Side-chain requirements of a minibinder against Ribonuclease 3

This site on Ribonuclease 3 from Pseudomonadota posed a mixed chemical problem. Its helices presented alanine, leucine and methionine side chains beside lysines and arginines, so a binder had to cover nonpolar surface while accommodating nearby positive charge.

Target sequence: MNDVVTSASRLESQLGHSFRDASLLQQALTHTSAELPHMERLEFLGDAVLGMIIAEELYRRFPIEEEGKLTRMRAALVCRAGLLQVARLWDVDSLLVVGPGERNAAGKVRSESICANAVEAVIGALFLDAGWPLVQQIVVQAWQSQLAGAGKADGRDAKTRLQEYTQAQNWGLPEYVVNDHGTEHSPRFSAHCLVRGEDLGHGVGERKKTAESEAAKQAWKKLNP

Starting minibinder, 63 residues: RPVRFDDFTPAQQVNIQLVLIFGEDETNEEVDEMIDDRDEFLAPDGSEEVLRRVKEFVRSERQ

The two are predicted to dock like this:
């Protein structure tokens, strides 16, 4: 009793939300092997909520990626592996109510699928108890590292953002002048970002794309102080 | 033995999928660079081996 209550309070503190209906969180953390009510209907709801939140994030972060890539990226982020990273972050294993035989000798749940499903169920419970703005914030924070990995924000986003800006201004495309100093040098590459022929950014890196991205970041800052 | 997708950690699995998606039209050398640039593949005691295994797996999937 005390351990279960204390552990749920830890998760509520970590999420930044104290459940108004504590039975929702208890249900989300209860596997079908234990007793009803259990997580499955909340898991169903949470799957849809998660998919929509991640789809919106990808839409906003990758404005020039085609729909097919957005679909594949969403699948990669909300798959079992993506859910298990959040299950680890929230330590849902320690909170799960499961029936006999579902835990090994070390006290860990035998099936990682239960942990992944519980993450979705908690999201469903958050949506019902707190509504969209809060569940959206919690999910984006929980997926932050995975979304950053999808972005590679330092490289691709900087050049893309600058390109969209200069095209919107009718200035044409940024131009990059790259120097390869050779494999024995570090940094190997340097780049200058030219906008309308003016050198607005300089970058260096061990890769051509890195040098160009850093140059684009500097150009952006000069154009948007 | 050949490296299998299930041999990777969940974080590595997500990042492998993202590399395959973003790298589908890139050269093998550019894909290797994408792999080298991802902190998610670094490990304190074994980054070189993790990177090698990821590159081996990704190349096999691209063939």

All structures and binding outcomes described here were computed, and none was measured. Each trial mutated the parent, meaning the best design up to that point, and was compared with it. Mutations were carried forward only where stated. Residues labelled "target" belong to the enzyme, and all others to the binder.

Trial 1. P10M and V14L altered helix 1, where P10 lay against target A81 and L84, and V14 against target A81. Predicted affinity was lower. The variant could not be placed reliably, so its contacts were unknown. The larger side chains may have crowded the surface around target A81.

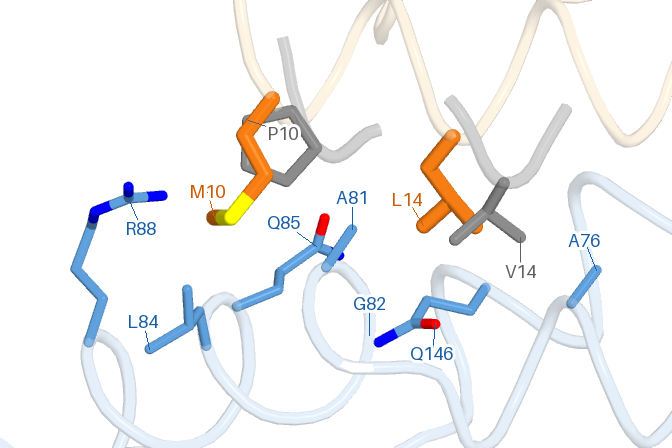
P10M and V14L near target A81, L84 and Q85, with old side chains in gray, new ones in orange and target residues in blue. Each close-up shows one of several predicted models, with close polar atoms joined by dashes; the description keeps to bonds found in a majority of the models.

Trial 2. E24K and D37L replaced two acids. E24, in the loop, had formed a salt bridge with target R72, while D37, in helix 2, had formed one with target R207 and a backbone hydrogen bond to target K152. The result was a large predicted loss, with no dependable binding geometry. A lysine facing target R72 could have turned attraction into repulsion, although the two mutations were not separated.

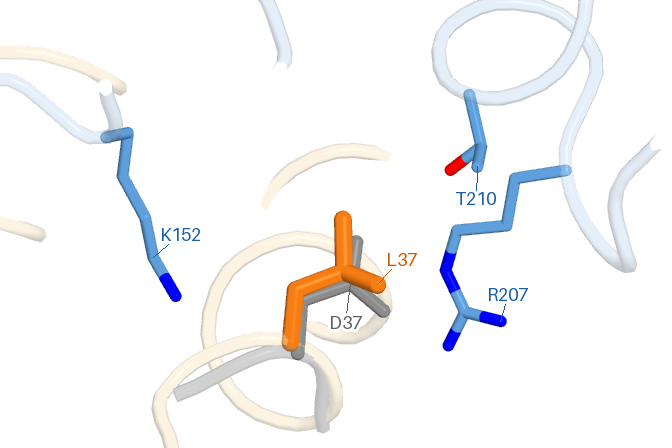
D37L near target K152, R207 and T210, with the variant overlaid on the parent's pose.

Trial 3. I21L changed a helix 1 residue nestled among target K69, R72 and M73, and E30M changed a helix 2 residue that only grazed target K209. Predicted affinity was much lower, and the binder's placement was uncertain. The more extensive contacts of I21 made its change of branching the likelier cause.

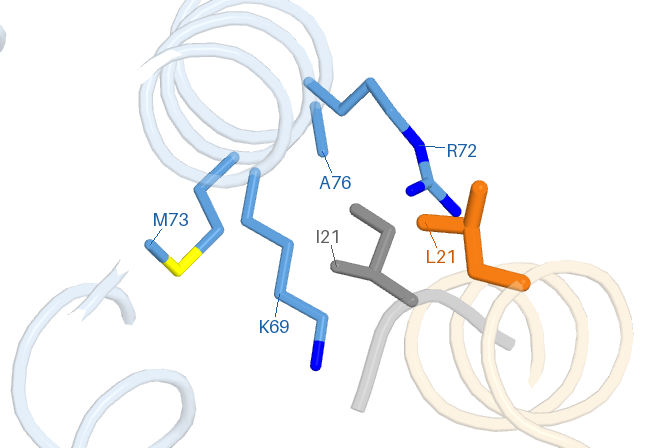
I21L near target K69, R72 and M73, with the variant overlaid on the parent's pose.

Trial 4. I21Y and F22Y put adjacent tyrosines in helix 1. I21 had contacted target K69, R72 and M73, and F22 had contacted target F62 and M73. The pair gave a predicted loss. No reliable complex emerged, but added bulk or the cost of burying hydroxyl groups could have contributed.

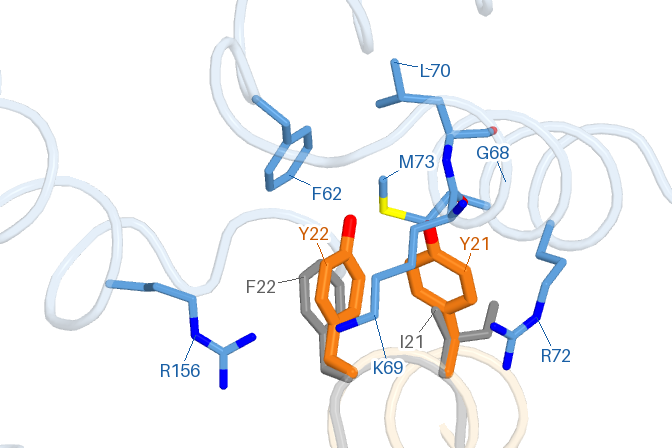
I21Y and F22Y near target F62, K69, R72 and M73, with the variant overlaid on the parent's pose.

Trial 5. L42F changed a helix 2 residue that had no persistent contact with the target. Predicted affinity was higher, and the variant became the parent. F42 made no lasting contact either, though R38 now reached target A153. The phenyl ring may have helped indirectly by adjusting how helix 2 sat.

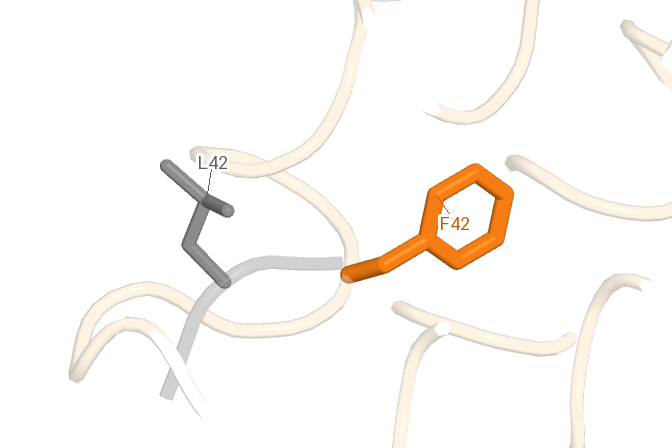
L42F, with the old binder overlaid on the new pose and no target residue close enough to draw.

Trial 6. F22Y was paired with E29I in helix 2. In this parent, F22 touched target F62, M73, A153 and D154, and E29 formed a salt bridge with target R207. A large predicted loss followed. Y22 kept only target M73 and A153, and I29 had no stable partner. Either the lost charge pair or a hydroxyl in largely nonpolar surroundings could have been responsible.

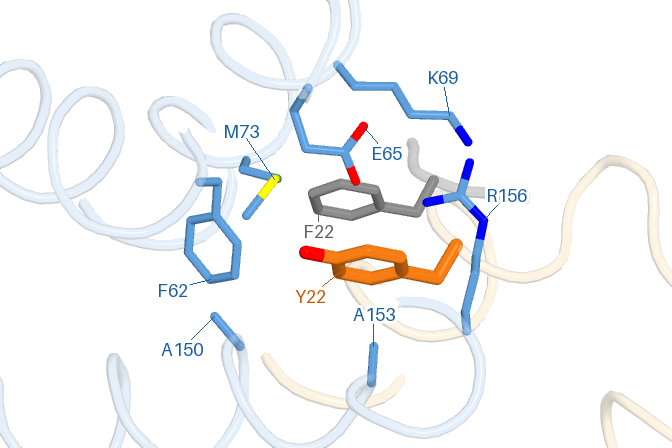
F22Y near target F62, M73 and A153.

Trial 7. P10G and Q13K changed two helix 1 residues that rested against target A81, with P10 also meeting target L84. Predicted affinity was far lower, and the new contacts could not be established. Glycine would remove proline's nonpolar surface and rigidity, while lysine would bring charge to a nonpolar patch, and either might have mattered.

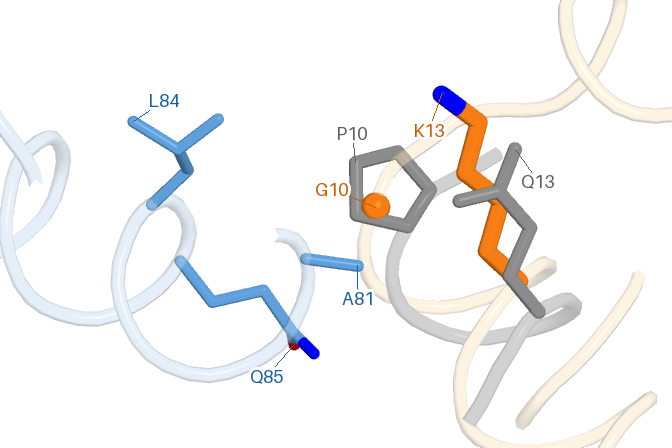
P10G and Q13K near target A81, L84 and Q85.

Trial 8. L18Y replaced a helix 1 leucine lying against target A150, and D37Q neutralized an acid that now only brushed target K152. The predicted loss was large. The complex was too uncertain to interpret, although tyrosine may have been too big for the space that leucine had occupied.

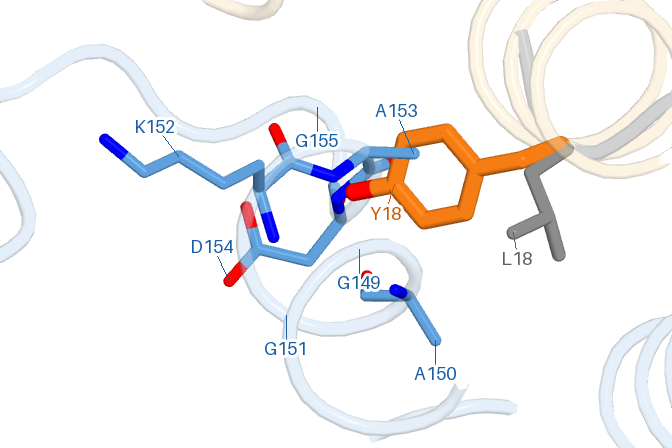
L18Y near target G149, A150 and A153, with the variant overlaid on the parent's pose.

Trial 9. D37L and R38M removed neighbouring charges from helix 2. D37 had been in marginal contact with target K152, and R38 had lain against target K152 and A153. This produced a predicted gain, and both mutations were carried forward. M38 covered target G149, K152 and A153, whereas L37 only skimmed target K152 and T210. M34 also reached target A153 and E30 reached target R156, though E26 approached the like-charged target D157. Methionine plausibly supplied packing without placing a positive charge beside target K152, but its effect was not isolated.

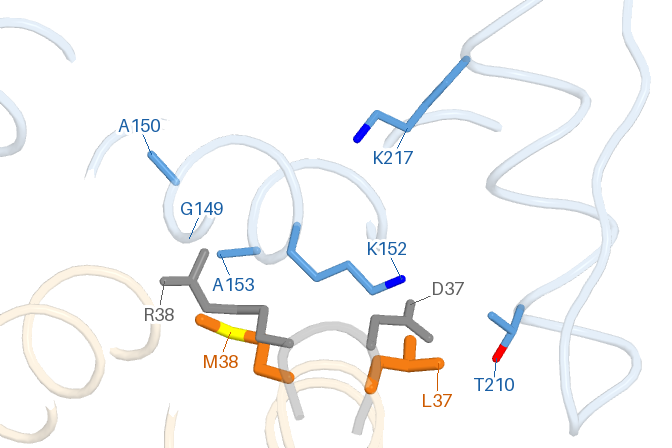
D37L and R38M near target G149, K152, A153 and T210.

Trial 10. F22M replaced the ring that contacted target F62, M73, A150, A153 and D154, and L37D put aspartate back where leucine had lightly touched target K152 and T210. Predicted affinity was higher, making this the new parent. M22 retained target M73, A153 and D154, while D37 formed a salt bridge with target R207 and a hydrogen bond to target T210. L18 added a contact with target M73, and E30 lost its salt bridge with target R156. The polar bonds of D37 or the flexibility of M22 may have outweighed the contacts given up.

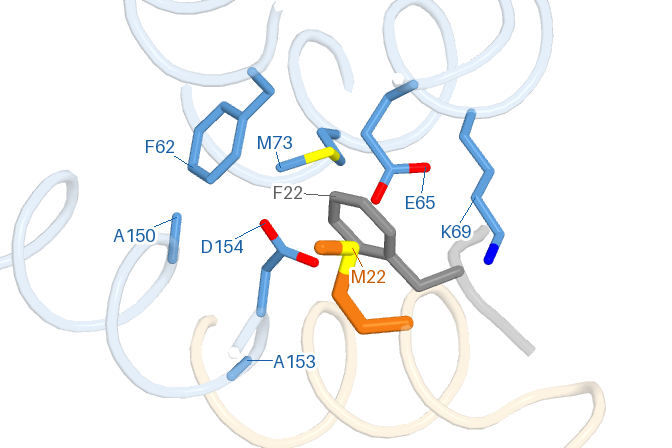
F22M near target F62, M73, A153 and D154.

Trial 11. L18Y was combined with E24M. L18 had sat against target M73 and A150, and E24 had paired with target R72. The outcome was a large predicted loss. Y18 met target A76, L77 and A150, M24 made no consistent contact, and the binder shifted, moving P10 from target A81 and L84 to target R88. The bulkier ring, the missing salt bridge or both may have displaced helix 1.

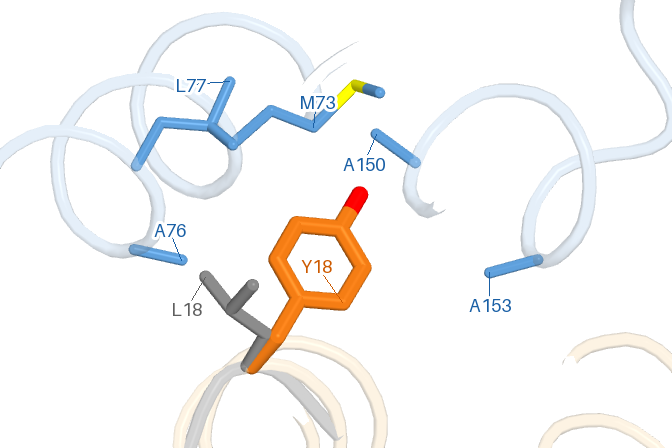
L18Y near target M73, A76, L77 and A150, with the old binder overlaid on the new pose.

Trial 12. Q13T and Q17V shortened two helix 1 glutamines that touched target A81 and A76, respectively. Predicted affinity was much lower. Both new residues kept the same partners, so the contacts did not explain the result. Threonine and valine branch close to the backbone and favor helices less than glutamine does, which offered one possible reason.

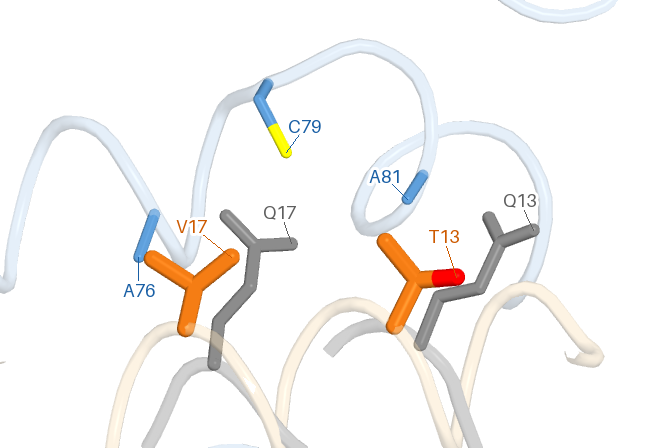
Q13T and Q17V near target A76, C79 and A81.

Trial 13. M34V and M38F replaced two helix 2 methionines. M34 had just reached target A153, while M38 had covered target G149, K152 and A153. There was a predicted loss. V34 sat against target A153 and F38 kept the partners of M38, leaving no clear explanation in the contacts. The stiffer side chains may have fitted this surface less well.

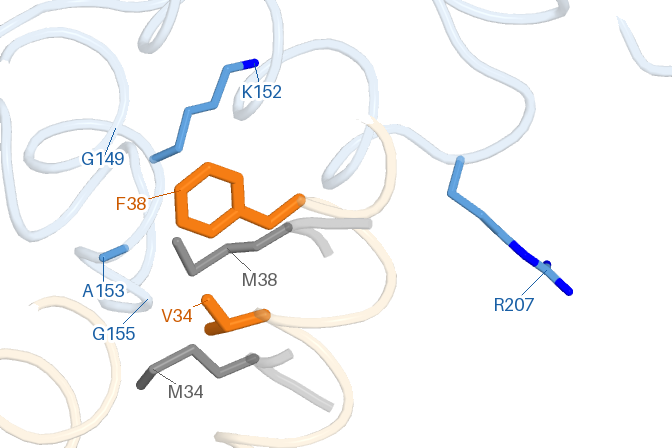
M34V and M38F near target G149, K152 and A153.

Trial 14. V14K introduced a charge in helix 1 where valine had rested on target A81. Predicted affinity was far lower. K14 lay against target Q146 instead, while P10 lost target L84 and Q17 lost target A76. This single mutation suggested that a compact nonpolar residue at position 14 helped seat the surrounding helix.

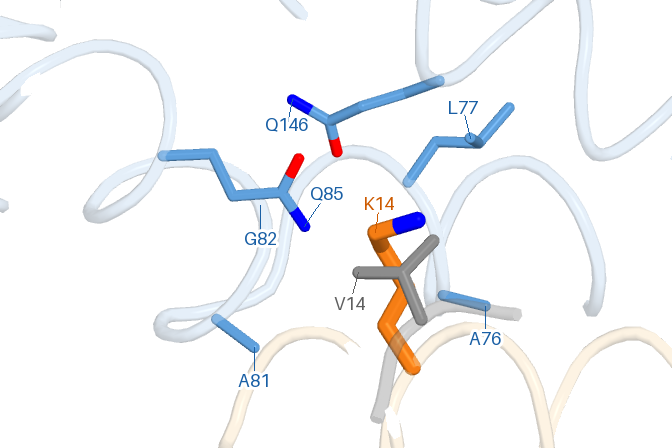
V14K near target A76, A81 and Q146.

Trial 15. M22F changed the residue contacting target M73, A153 and D154, and D37E lengthened the acid bonded to target R207 and T210. Predicted affinity was essentially unchanged, and the parent was retained. F22 added target F62, L18 lost target M73, and E37 preserved both the salt bridge and the hydrogen bond. Both positions appeared to tolerate these conservative exchanges, although opposing effects could have cancelled.

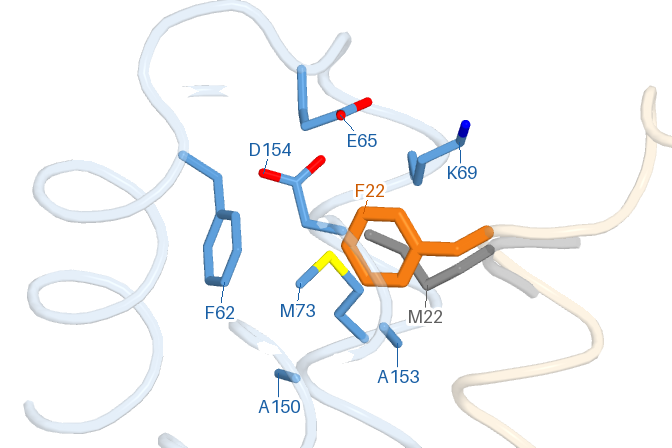
M22F near target F62, M73, A153 and D154.

Trial 16. I21H replaced the isoleucine held among target K69, R72 and M73. It caused a large predicted loss. H21 made a backbone hydrogen bond to target K69 and still touched target R72, but no longer met target M73. Farther away, M38 lost target G149. The new hydrogen bond apparently could not make up for isoleucine's nonpolar fit.

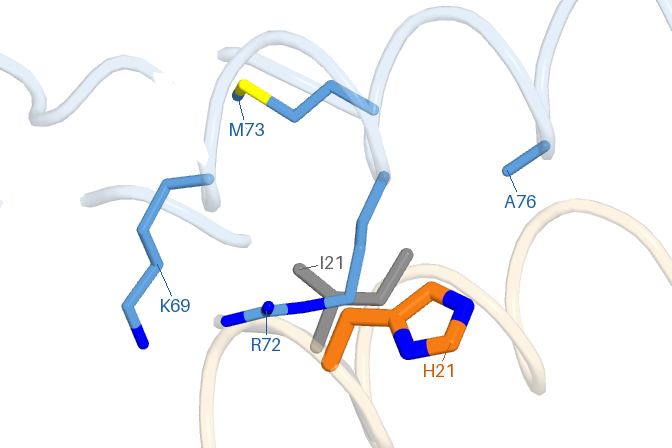
I21H near target K69, R72 and M73.

Trial 17. E30W and M34D changed helix 2 residues that made only glancing contact with target R207 and A153, respectively. Predicted affinity was much lower. W30 brushed target A153 and R156, and D34 formed a salt bridge with target K209. The binder also moved, separating M38 from target G149 and K152, and F41 from target A148. That lost packing probably cost more than the new charge pair returned.

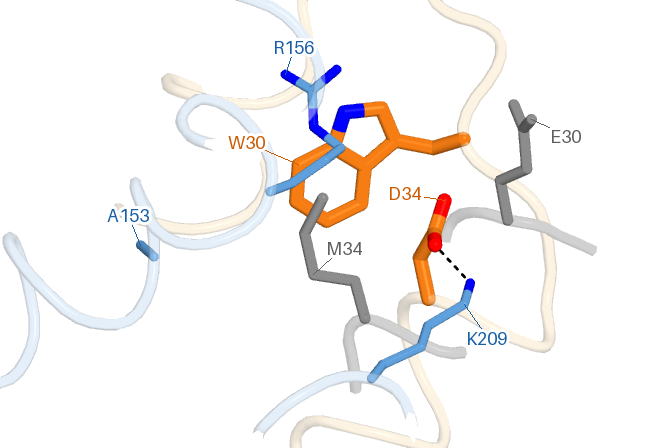
E30W and M34D near target A153, R156 and K209, with the old binder overlaid on the new pose.

Trial 18. A11Y and L18I altered helix 1, where A11 touched target Q85 and L18 touched target M73 and A150. The variant showed a large predicted loss. Y11 kept target Q85, added target S145 and Q146, and hydrogen-bonded to that serine, while I18 kept leucine's partners. These contacts did not account for the loss, which may have reflected crowding at position 11 or altered branching at position 18.

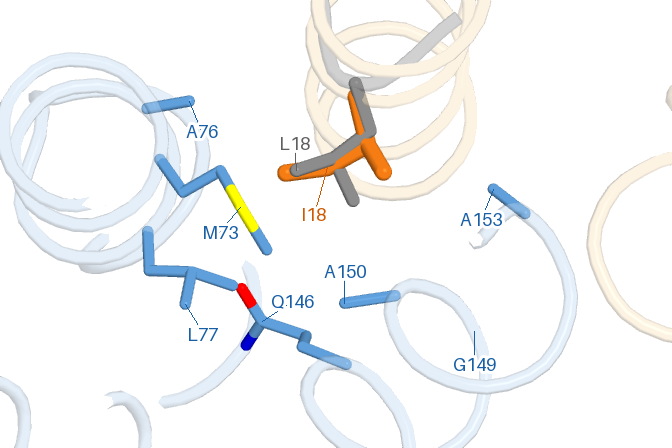
L18I near target M73, A76, L77 and A150.

The best design overall came from trial 10. It differed from the start by F22M, R38M and L42F, since position 37 had returned to aspartate. Its predicted affinity was much higher than that of the starting design, and its interface was modelled with confidence.

Final sequence: RPVRFDDFTPAQQVNIQLVLIMGEDETNEEVDEMIDDMDEFFAPDGSEEVLRRVKEFVRSERQ

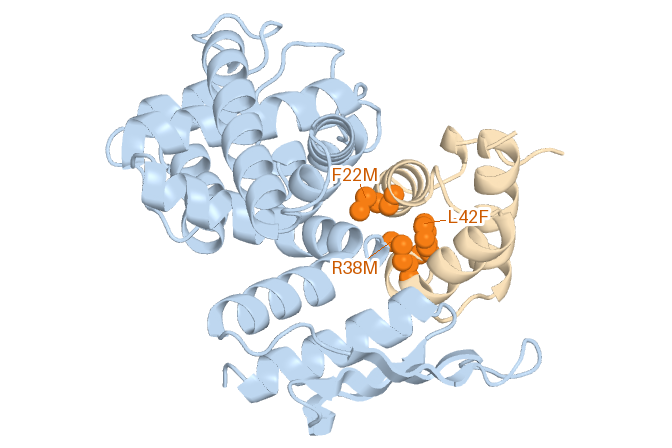
The whole final complex, with the target in pale blue, the binder in pale orange and the side chains that differ from the start as orange spheres.

The predictions favored a binder whose helix 1 laid modestly sized, mostly nonpolar side chains along the target. P10 and V14 covered target A81, L18 spanned target M73 and A150, and I21 fitted among target K69, R72 and M73. Single mutations gave the clearest support for keeping positions 14 and 21 nonpolar. Methionine or phenylalanine suited position 22, and the glutamines at 13 and 17 were favored over a shorter, branched pair.

Beyond helix 1, the favored design used flexible, uncharged M38 together with F41 against target G149 and K152, with phenylalanine at position 42 outside the direct interface. Acids met the target's positive charges: E24 with target R72, E26 with target K209, and D37 with target R207, although position 37 also accommodated glutamate or leucine in some combinations. The predictions disfavored lysine at 14 and histidine at 21, as well as paired mutations that removed E24, replaced M34 or put tyrosine at 11, 18, 21 or 22. Overall, they favored preserving a close nonpolar fit over adding a hydrogen bond or salt bridge at its expense.